Tuning a nanobody against a Caenorhabditis briggsae protein

The target is a Replication factor A C-terminal domain-containing protein from Caenorhabditis briggsae, possibly a single domain of it: MMKLTLWKDQALKINPQMFSGKVVHGKRLIVKKTENGFISLTMNNHSYFIPISGMENEQVDKLWSWYTNERSSVTIVEQSFQPIAVPKPLHDVQTVEGLFASKATILSIDLDNTFYKGCPECQKSGCEKTLEQFSWIVKLQVNLGDGDTSLHAVVFSSVGERLIEMDGNALANMKQSDIFEHDKLIERLVGMEREWFIRTKKSSFNNKLEHVITGW

The starting nanobody, numbered sequentially along its chain, is: QVQLVESGGSLVQPGGSLRLSCAASGRIFGNLEMGWFRQAPGKEREFVAAIDLSTGSTNYADSAKGRFTLSRDNTKNTVYLQMNSLKPDDTAVYYCAALELYAYGDVYSETIYWGQGTQVTVSS

Co-folded model of the target and the binder:
């Protein structure tokens, strides 16, 4: 069982009786660890709840069943709600919005554009905080192929860091000090075959479909 | 913050040509797509053309293909829209715009930055 602390306008908006005994999806909550290792949750200006019906997925149904039947006898390890990627070949990924799982090989990577300067908190390059402090944020631009279809996709931030096994600041320093080592590191990803999780989303800027690798 | 400054709007005769420019200032680190939208009186704003500043890849609306050319100068963070064979229907306020695609945690988001616009008038 964890304590959630609400602040300011969020505390004024919430009637606890509307949410008591109900399932909600909490987004962007802050985890705090206190003395003796107690863990608590709090909200900030970016935190929010999404109302969830009891039939949205199996994890919600399991939590509801536990809440009604078993909650008094166990210490809870919370499990996050995760959307399920739909298996599709690359040909189909490029035509509709969604989250997909596609077996593909990295055919090429843009060596010249592997990171950008962004806010450590929100990762935007135009954030006011970037003027005072910044982090180098990984952004890899790859072409995926499966034999008949190729697809341009982007890998951001922690997903990119996991792929190259290096954080963005270290990658940027490597490029500045030894561009050959940077290029060699990035080029080693060429030929890597995985079942990639790809989010396809239509840009409101120009209505083109954009593809982001969210994992593998 | 990204700030966008348009220039080059003017009055031209049908069949004429005009070049618009848009300079981006502020912290620009190669994570932008830049382009042009236009809004005629009484109409909705519509997409005209865009270029990815990192790759040079371009995209044009059907109404712009063959007549308009978008180019970039990355040393100045500036894009240019060369407009040829102008028609009265091209009369509009032209807005420079920039798109930033980024990750915030596990969520992917867009931010669009807008210029203040420059007037293009095509009339005889």
């Amino acid at each position: 069982m964890m304590k959630l602390t609400l602040w300011k306008d969020q505390a004024l908006k919430i009637n606890p009786q509307m949410f008591s005994g109900k399932v909600v999806h909490g987004k962007r909550l802050i985890v705090k660890k206190t003395e003796n290792g107690f863990i608590s949750l709090t909200m900030n200006n970016h935190s929010y709840f999404i109302p969830i019906s009891g039939m949205e997925n199996e994890q919600v149904d399991k939590l509801w069943s536990w809440y009604t039947n078993e909650r008094s006898s166990v210490t809870i390890v919370e499990q996050s709600f995760q959307p399920i990627a739909v298996p599709k070949p690359l040909h189909d990924v490029q035509t509709v919005e969604g989250l997909f799982a596609s077996k593909a090989t990295i055919l090429s990577i843009d060596l010249d554009n592997t990171f950008y300067k962004g806010c450590p908190e929100c990762q935007k390059s135009g954030c006011e905080k970037t003027l005072e402090q910044f982090s180098w944020i990984v952004k890899l631009q790859v072409n995926l192929g499966d034999g008949d279809t190729s697809l341009h996709a982007v890998v951001f931030s922690s997903v990119g860091e996991r792929l190259i096994e290096m954080d963005g600041n270290a990658l940027a320093n490597m490029k500045q000090s030894d561009i050959f080592e940077h290029d060699k590191l990035i080029e080693r990803l060429v030929g890597m075959e995985r079942e990639w999780f790809i989010r396809t989303k239509k840009s409101s800027f120009n209505n083109k479909l954009e593809h982001v690798i969210t994992g593998w | 913050q990204v700030q966008l400054v348009e220039s080059g709007g003017s009055l031209v005769q049908p069949g004429g040509s005009l070049r618009l420019s848009c300079a981006a200032s502020g912290r620009i680190f190669g994570n932008l797509e830049m382009g042009w939208f236009r809004q005629a009186p009484g109409k909705e704003r519509e997409f005209v053309a865009a270029i990815d500043l990192s790759t040079g890849s371009t995209n044009y609306a059907d109404s712009a293909k063959g007549r308009f050319t978008l180019s970039r100068d990355n040393t100045k963070n500036t894009v240019y829209l060369q407009m040829n064979s102008l028609k009265p229907d091209d009369t509009a306020v032209y807005y420079c715009a920039a798109l930033e695609l980024y990750a915030y945690g596990d969520v992917y988001s867009e931010t669009i930055y807008w210029g203040q616009g420059t007037q293009v008038t095509v009339s005889s």

All structures and outcomes here come from computational predictions of the interface, not from measurements.

What happens when the nanobody takes two mutations, serine 54 to lysine in CDR2 and tyrosine 113 to arginine in CDR3? It ranks lower, so the starting design remains the current lead. Ser54 originally rests against target Asn113, while Tyr113 grazes target Lys124 and Gly126. The variant cannot be placed reliably, leaving the cause unclear.

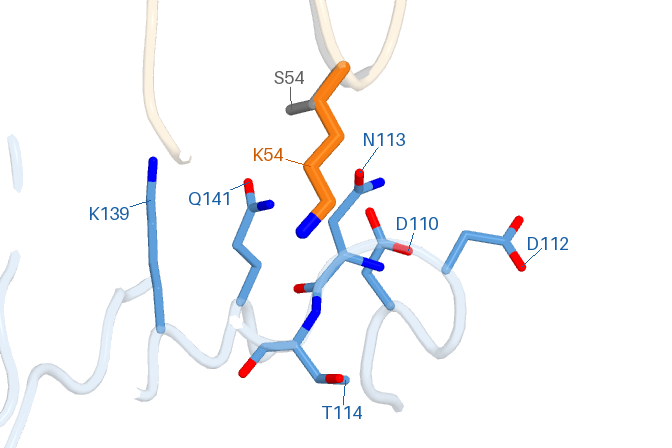
Serine 54 to lysine, overlaid on the earlier pose, with the old side chain gray, the new one orange, and target residues including Asn113 and Lys139 blue. Throughout, dashed lines are the polar contacts of just the one model drawn; a bond that most other predictions lack is treated as absent in the text.

How does glycine 35 to valine in CDR1 fare? It is predicted to be very harmful. Gly35 lightly touches target Phe205, and with valine no dependable binding position emerges. There may be no room for a side chain here.

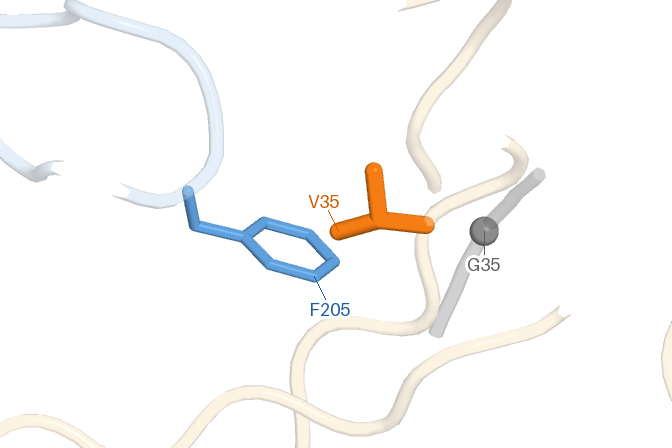
Glycine 35 to valine beside target Phe205, overlaid on the earlier pose.

What about phenylalanine 29 to tryptophan in CDR1 with tyrosine 108 to serine in CDR3? The rank hardly moves, and neither is kept. Position 29 loses faint contacts, while position 108 trades packing against target Arg199 and Val212 for glancing contact with Phe156 and Val212. Neither original ring seems essential.

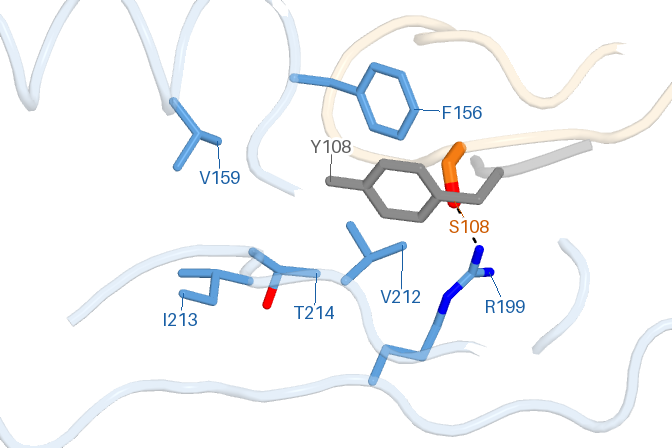
Tyrosine 108 to serine, with target Phe156, Arg199 and Val212.

Does glutamate 100 to leucine in CDR3 matter? Yes, the variant is expected to be a weaker binder. Glu100 lies against target Lys124 and Ser125, hydrogen bonding to the serine's side chain and backbone. Leucine cannot form those bonds, which may explain its uncertain placement.

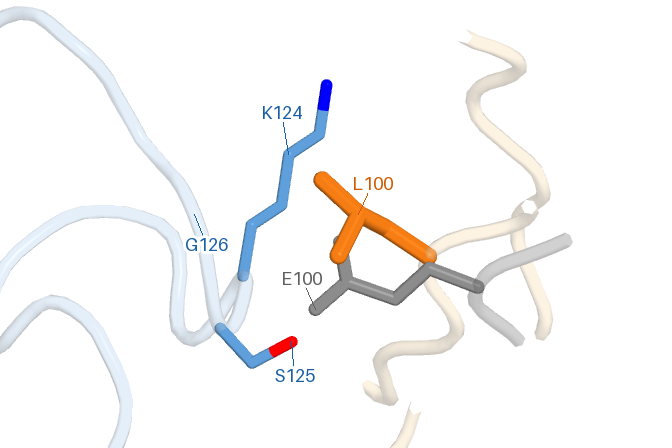
Glutamate 100 to leucine, with target Lys124, Ser125 and Gly126.

What comes of threonine 55 to asparagine in CDR2 plus tyrosine 102 to lysine in CDR3? This step ranks lower. Thr55 skims target Asp110 and Gln141, and Tyr102 leans on target Lys124. Neighboring lysines could repel, but without a trustworthy structure that is a guess.

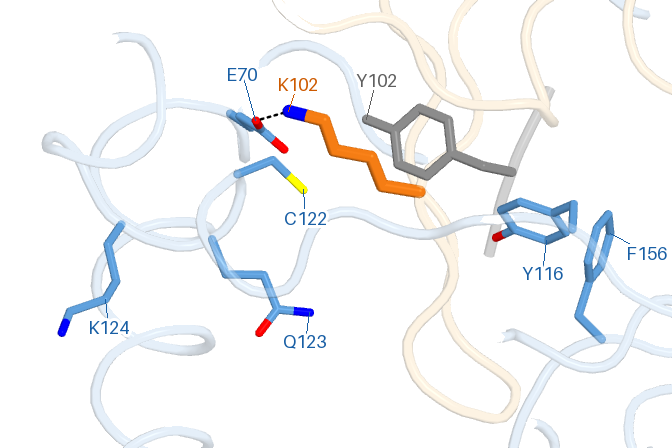
Tyrosine 102 to lysine, with target Gln123, Lys124 and Phe156.

And glutamate 33 to arginine in CDR1 with leucine 101 to isoleucine in CDR3? The pair ranks higher and becomes the current lead. Glu33 sits against target Phe205, close to the like-charged target Glu210. Arg33 forms a salt bridge with that glutamate, a plausible source of the gain, although the mutations are not tested separately. Ile101 preserves the contact with target Phe156, and Glu100 gains a hydrogen bond to the backbone of target Gly126.

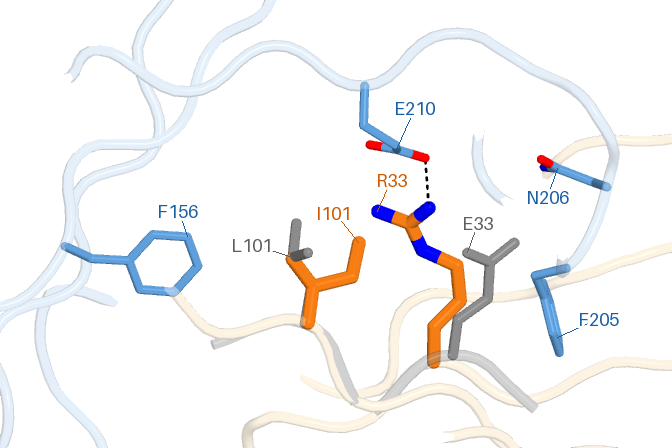
Glutamate 33 to arginine and leucine 101 to isoleucine, with target Phe156, Phe205 and Glu210.

Within CDR1, what do asparagine 31 to tyrosine and glycine 35 to leucine do? Together they rank far lower. Asn31 normally meets target Tyr116 and hydrogen bonds to target Lys139, but the variant finds no convincing fit. Crowding at position 35 would match the valine result, though tyrosine may contribute.

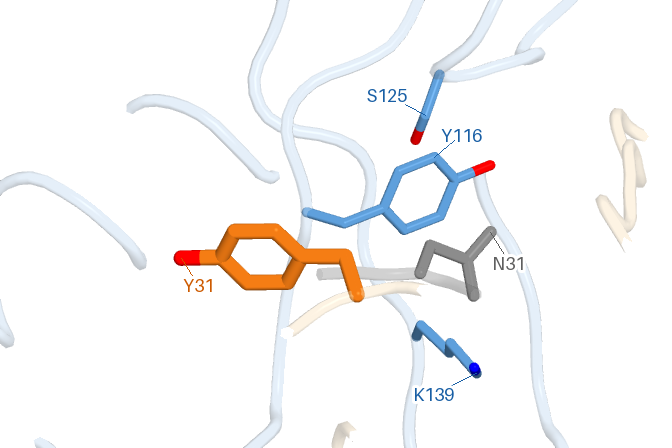
Asparagine 31 to tyrosine, overlaid on the earlier pose, with target Tyr116, Ser125 and Lys139.

How about leucine 99 to aspartate in CDR3? This is expected to be a much stronger binder and takes over as the current lead. Both side chains contact target Phe205, so the visible gains lie elsewhere: Arg33 hydrogen bonds to target Ser203, Glu100 bonds to target Ser125, and Tyr108 settles against target Arg199. Perhaps the new negative charge helps position Arg33.

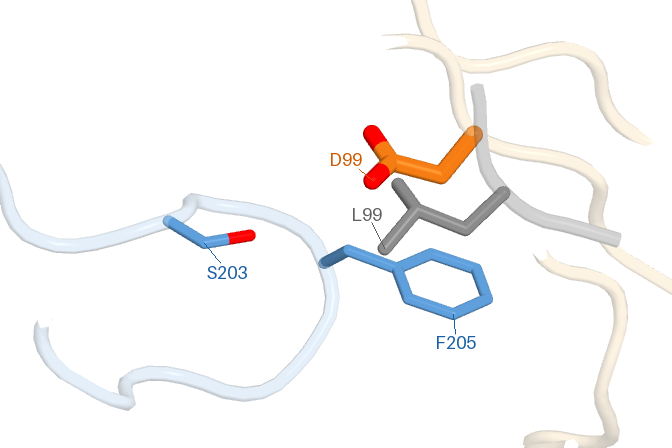
Leucine 99 to aspartate, with target Ser203 and Phe205.

What follows from arginine 33 to phenylalanine with serine 54 to arginine? The design ranks far lower. Phe33 still touches target Phe205 but gives up the bonds to target Glu210 and Ser203. Arg54 reaches target Gln141 and His152, and the whole nanobody shifts. The lost salt bridge probably contributes to the drop.

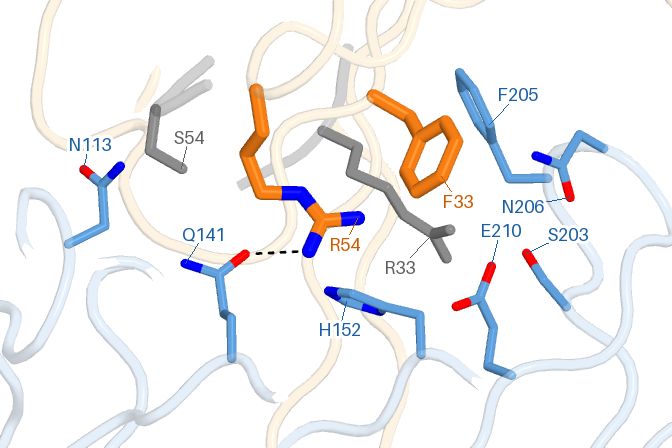
Arginine 33 to phenylalanine and serine 54 to arginine, with target Gln141, His152, Phe205 and Glu210.

What if CDR3 takes glutamate 100 to asparagine and glutamate 110 to tryptophan? A much weaker binder is predicted. In the current lead, Glu100 hydrogen bonds to target Ser125 and Gly126, and Glu110 to target Ser203 and the Ser204 backbone. The variant has no reliable placement, suggesting that one or both acids act as anchors.

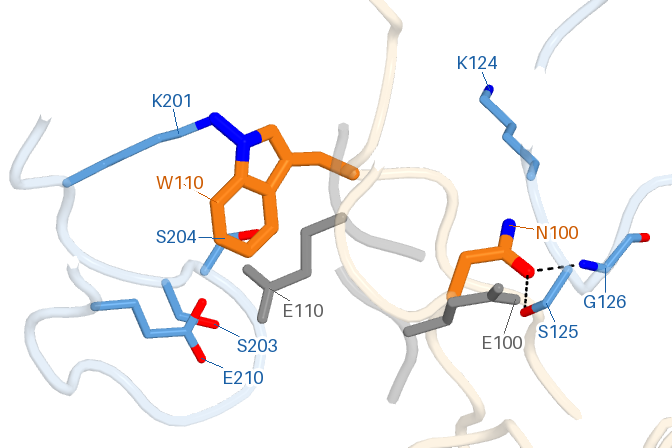
Glutamate 100 to asparagine and glutamate 110 to tryptophan, with target Ser125, Gly126, Ser203 and Ser204.

Back in CDR1, how do phenylalanine 29 to isoleucine and asparagine 31 to serine fare? They are predicted to be very harmful. Position 29 stays marginal. Ser31 touches target Lys139 but lacks asparagine's hydrogen bond to it and its contact with target Tyr116, perhaps because serine is too short. New hydrogen bonds elsewhere do not compensate.

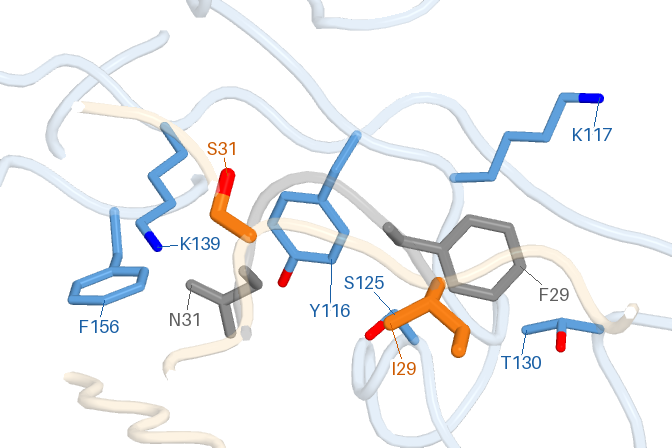
Phenylalanine 29 to isoleucine and asparagine 31 to serine, with target Tyr116, Ser125 and Lys139.

Do alanine 103 to proline and tyrosine 104 to arginine in CDR3 change anything? They are predicted to be harmless but are not carried forward. Pro103 keeps target Phe156 and exchanges target Val212 for Gln123 and Ser157, while Arg104 loses tyrosine's contact with target Asn15. Gains and losses may cancel.

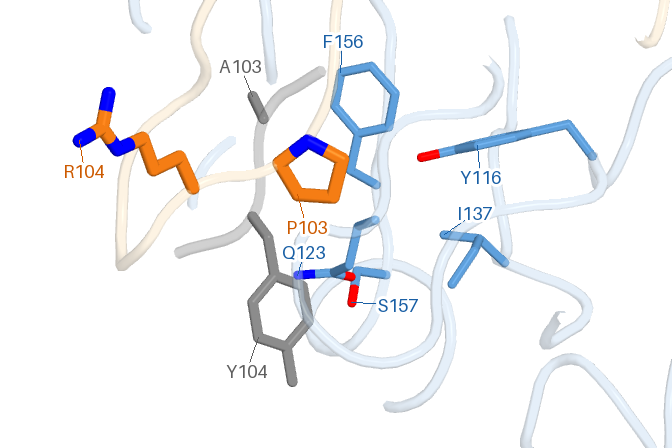
Alanine 103 to proline and tyrosine 104 to arginine, with target Gln123, Phe156 and Ser157 and the old binder overlaid on the new pose.

What about serine 54 to phenylalanine with threonine 55 to asparagine in CDR2? This step is predicted to be helpful and becomes the current lead. Where Ser54 only brushes target Asn113 and Gln141, Phe54 lies against both, plus target Thr114, Phe115, Tyr116 and Lys139. Asn55 turns a faint contact with target Gln141 into a hydrogen bond, and the backbone of binder Asn31 bonds to target Ser125. The broad ring appears to cover unused surface, though either mutation could drive the gain.

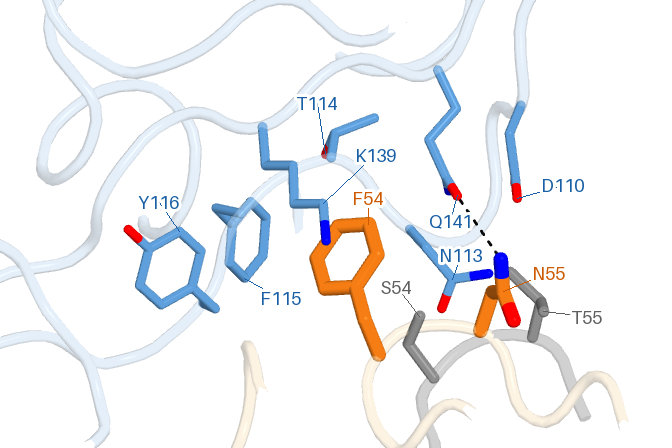
Serine 54 to phenylalanine and threonine 55 to asparagine, with target Asn113, Tyr116, Lys139 and Gln141.

How does glycine 30 to tryptophan in CDR1 combine with phenylalanine 54 to glutamate? The result ranks far lower. Trp30 expands glycine's slight contact to cover target Tyr116, Lys117 and Trp136. Glu54 makes a salt bridge with target Lys139 and a hydrogen bond to target Gln141. These additions may be worth less than the lost phenylalanine packing, or tryptophan may strain its loop.

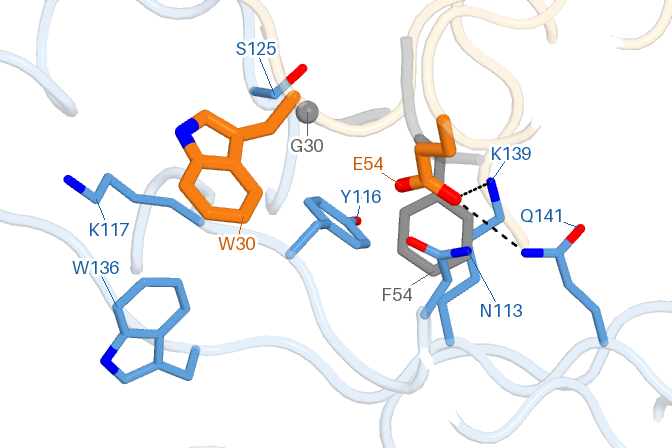
Glycine 30 to tryptophan and phenylalanine 54 to glutamate, with target Tyr116, Trp136, Lys139 and Gln141.

And arginine 27 to phenylalanine in CDR1 with glutamate 100 to histidine? This variant is expected to bind much more weakly. Phe27 loses arginine's hydrogen bond to the backbone of target Leu131, and His100 touches target Gly126 without glutamate's bonds to the target backbone. The nanobody shifts, and its Asn31 loses its hydrogen bonds too.

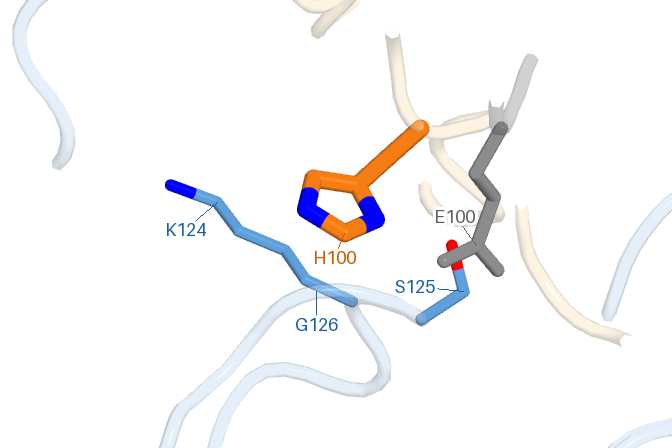
Glutamate 100 to histidine, with target Lys124, Ser125 and Gly126.

What do glycine 30 to asparagine and tyrosine 102 to leucine bring? The rank is essentially unchanged, so the current lead stays. Asn30 remains peripheral. Leu102 drops tyrosine's hydrogen bonds to target Gln123 and Ser157 but still nestles against target Gln123 and Phe156. That packing, with new contacts elsewhere, may suffice.

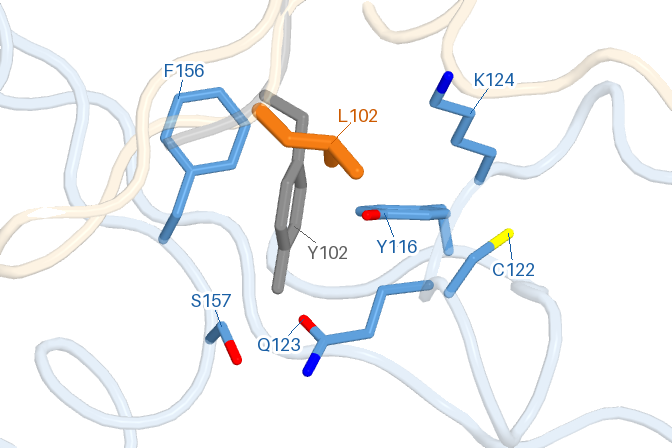
Tyrosine 102 to leucine, with target Gln123, Phe156 and Ser157.

What happens with asparagine 31 to tyrosine and glutamate 100 to aspartate? The pair ranks lower. Asp100 retains glutamate's contacts, whereas Tyr31 lies against target Tyr116 and Lys117 without the hydrogen bonds to target Ser125 and Lys139. That points toward position 31, without clearing the shorter acid.

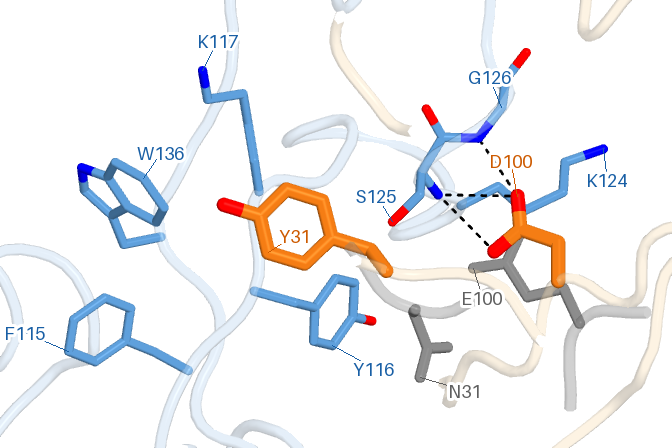
Asparagine 31 to tyrosine and glutamate 100 to aspartate, with target Tyr116, Lys117, Ser125 and Gly126.

Does CDR3 respond to aspartate 106 to glycine and tyrosine 113 to tryptophan? The step is predicted to be neutral and is not kept. Position 106 grazes target Arg199 either way, and Trp113 makes fuller contact with target Gly126 than tyrosine does. Both positions seem peripheral.

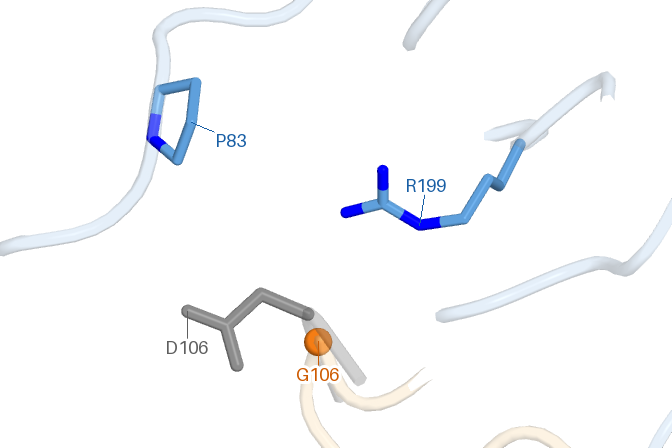
Aspartate 106 to glycine, with target Pro83 and Arg199.

The best design overall carries Arg33, Phe54, Asn55, Asp99 and Ile101, has a confidently predicted interface, and ranks far higher than the start: QVQLVESGGSLVQPGGSLRLSCAASGRIFGNLRMGWFRQAPGKEREFVAAIDLFNGSTNYADSAKGRFTLSRDNTKNTVYLQMNSLKPDDTAVYYCAADEIYAYGDVYSETIYWGQGTQVTVSS

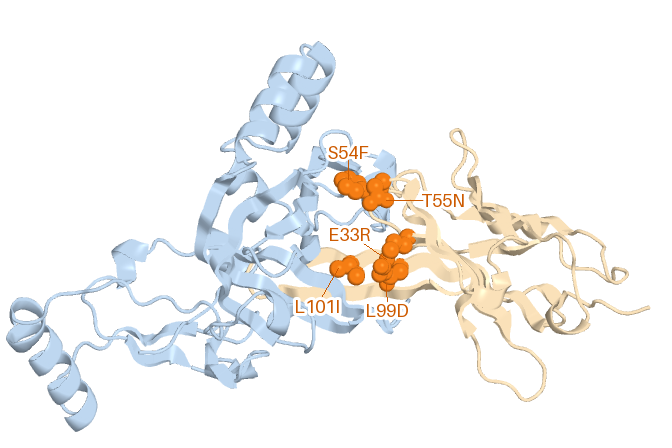
The final complex, with the target pale blue, the binder pale orange and side chains that differ from the start as orange spheres.

Against this target, the predictions favor a binder with Arg33 to pair with target Glu210, and Asp99 beside target Phe205, the only gain traced to a single mutation. In CDR2 they favor a broad ring at 54 for the surface around target Tyr116, together with Asn55 bonding to target Gln141. They also favor keeping the binder's polar anchors: Asn31 at target Lys139, Glu100 at target Ser125 and Gly126, and probably Glu110 at target Ser203 and Ser204.

Binder positions 102, 103, 104, 106, 108 and 113 appear to allow some variation. The predictions argue against adding bulk at Gly35 or removing the acid at 100 and, from paired mutations only, against replacing Asn31 or Arg33 or putting a charge at 54.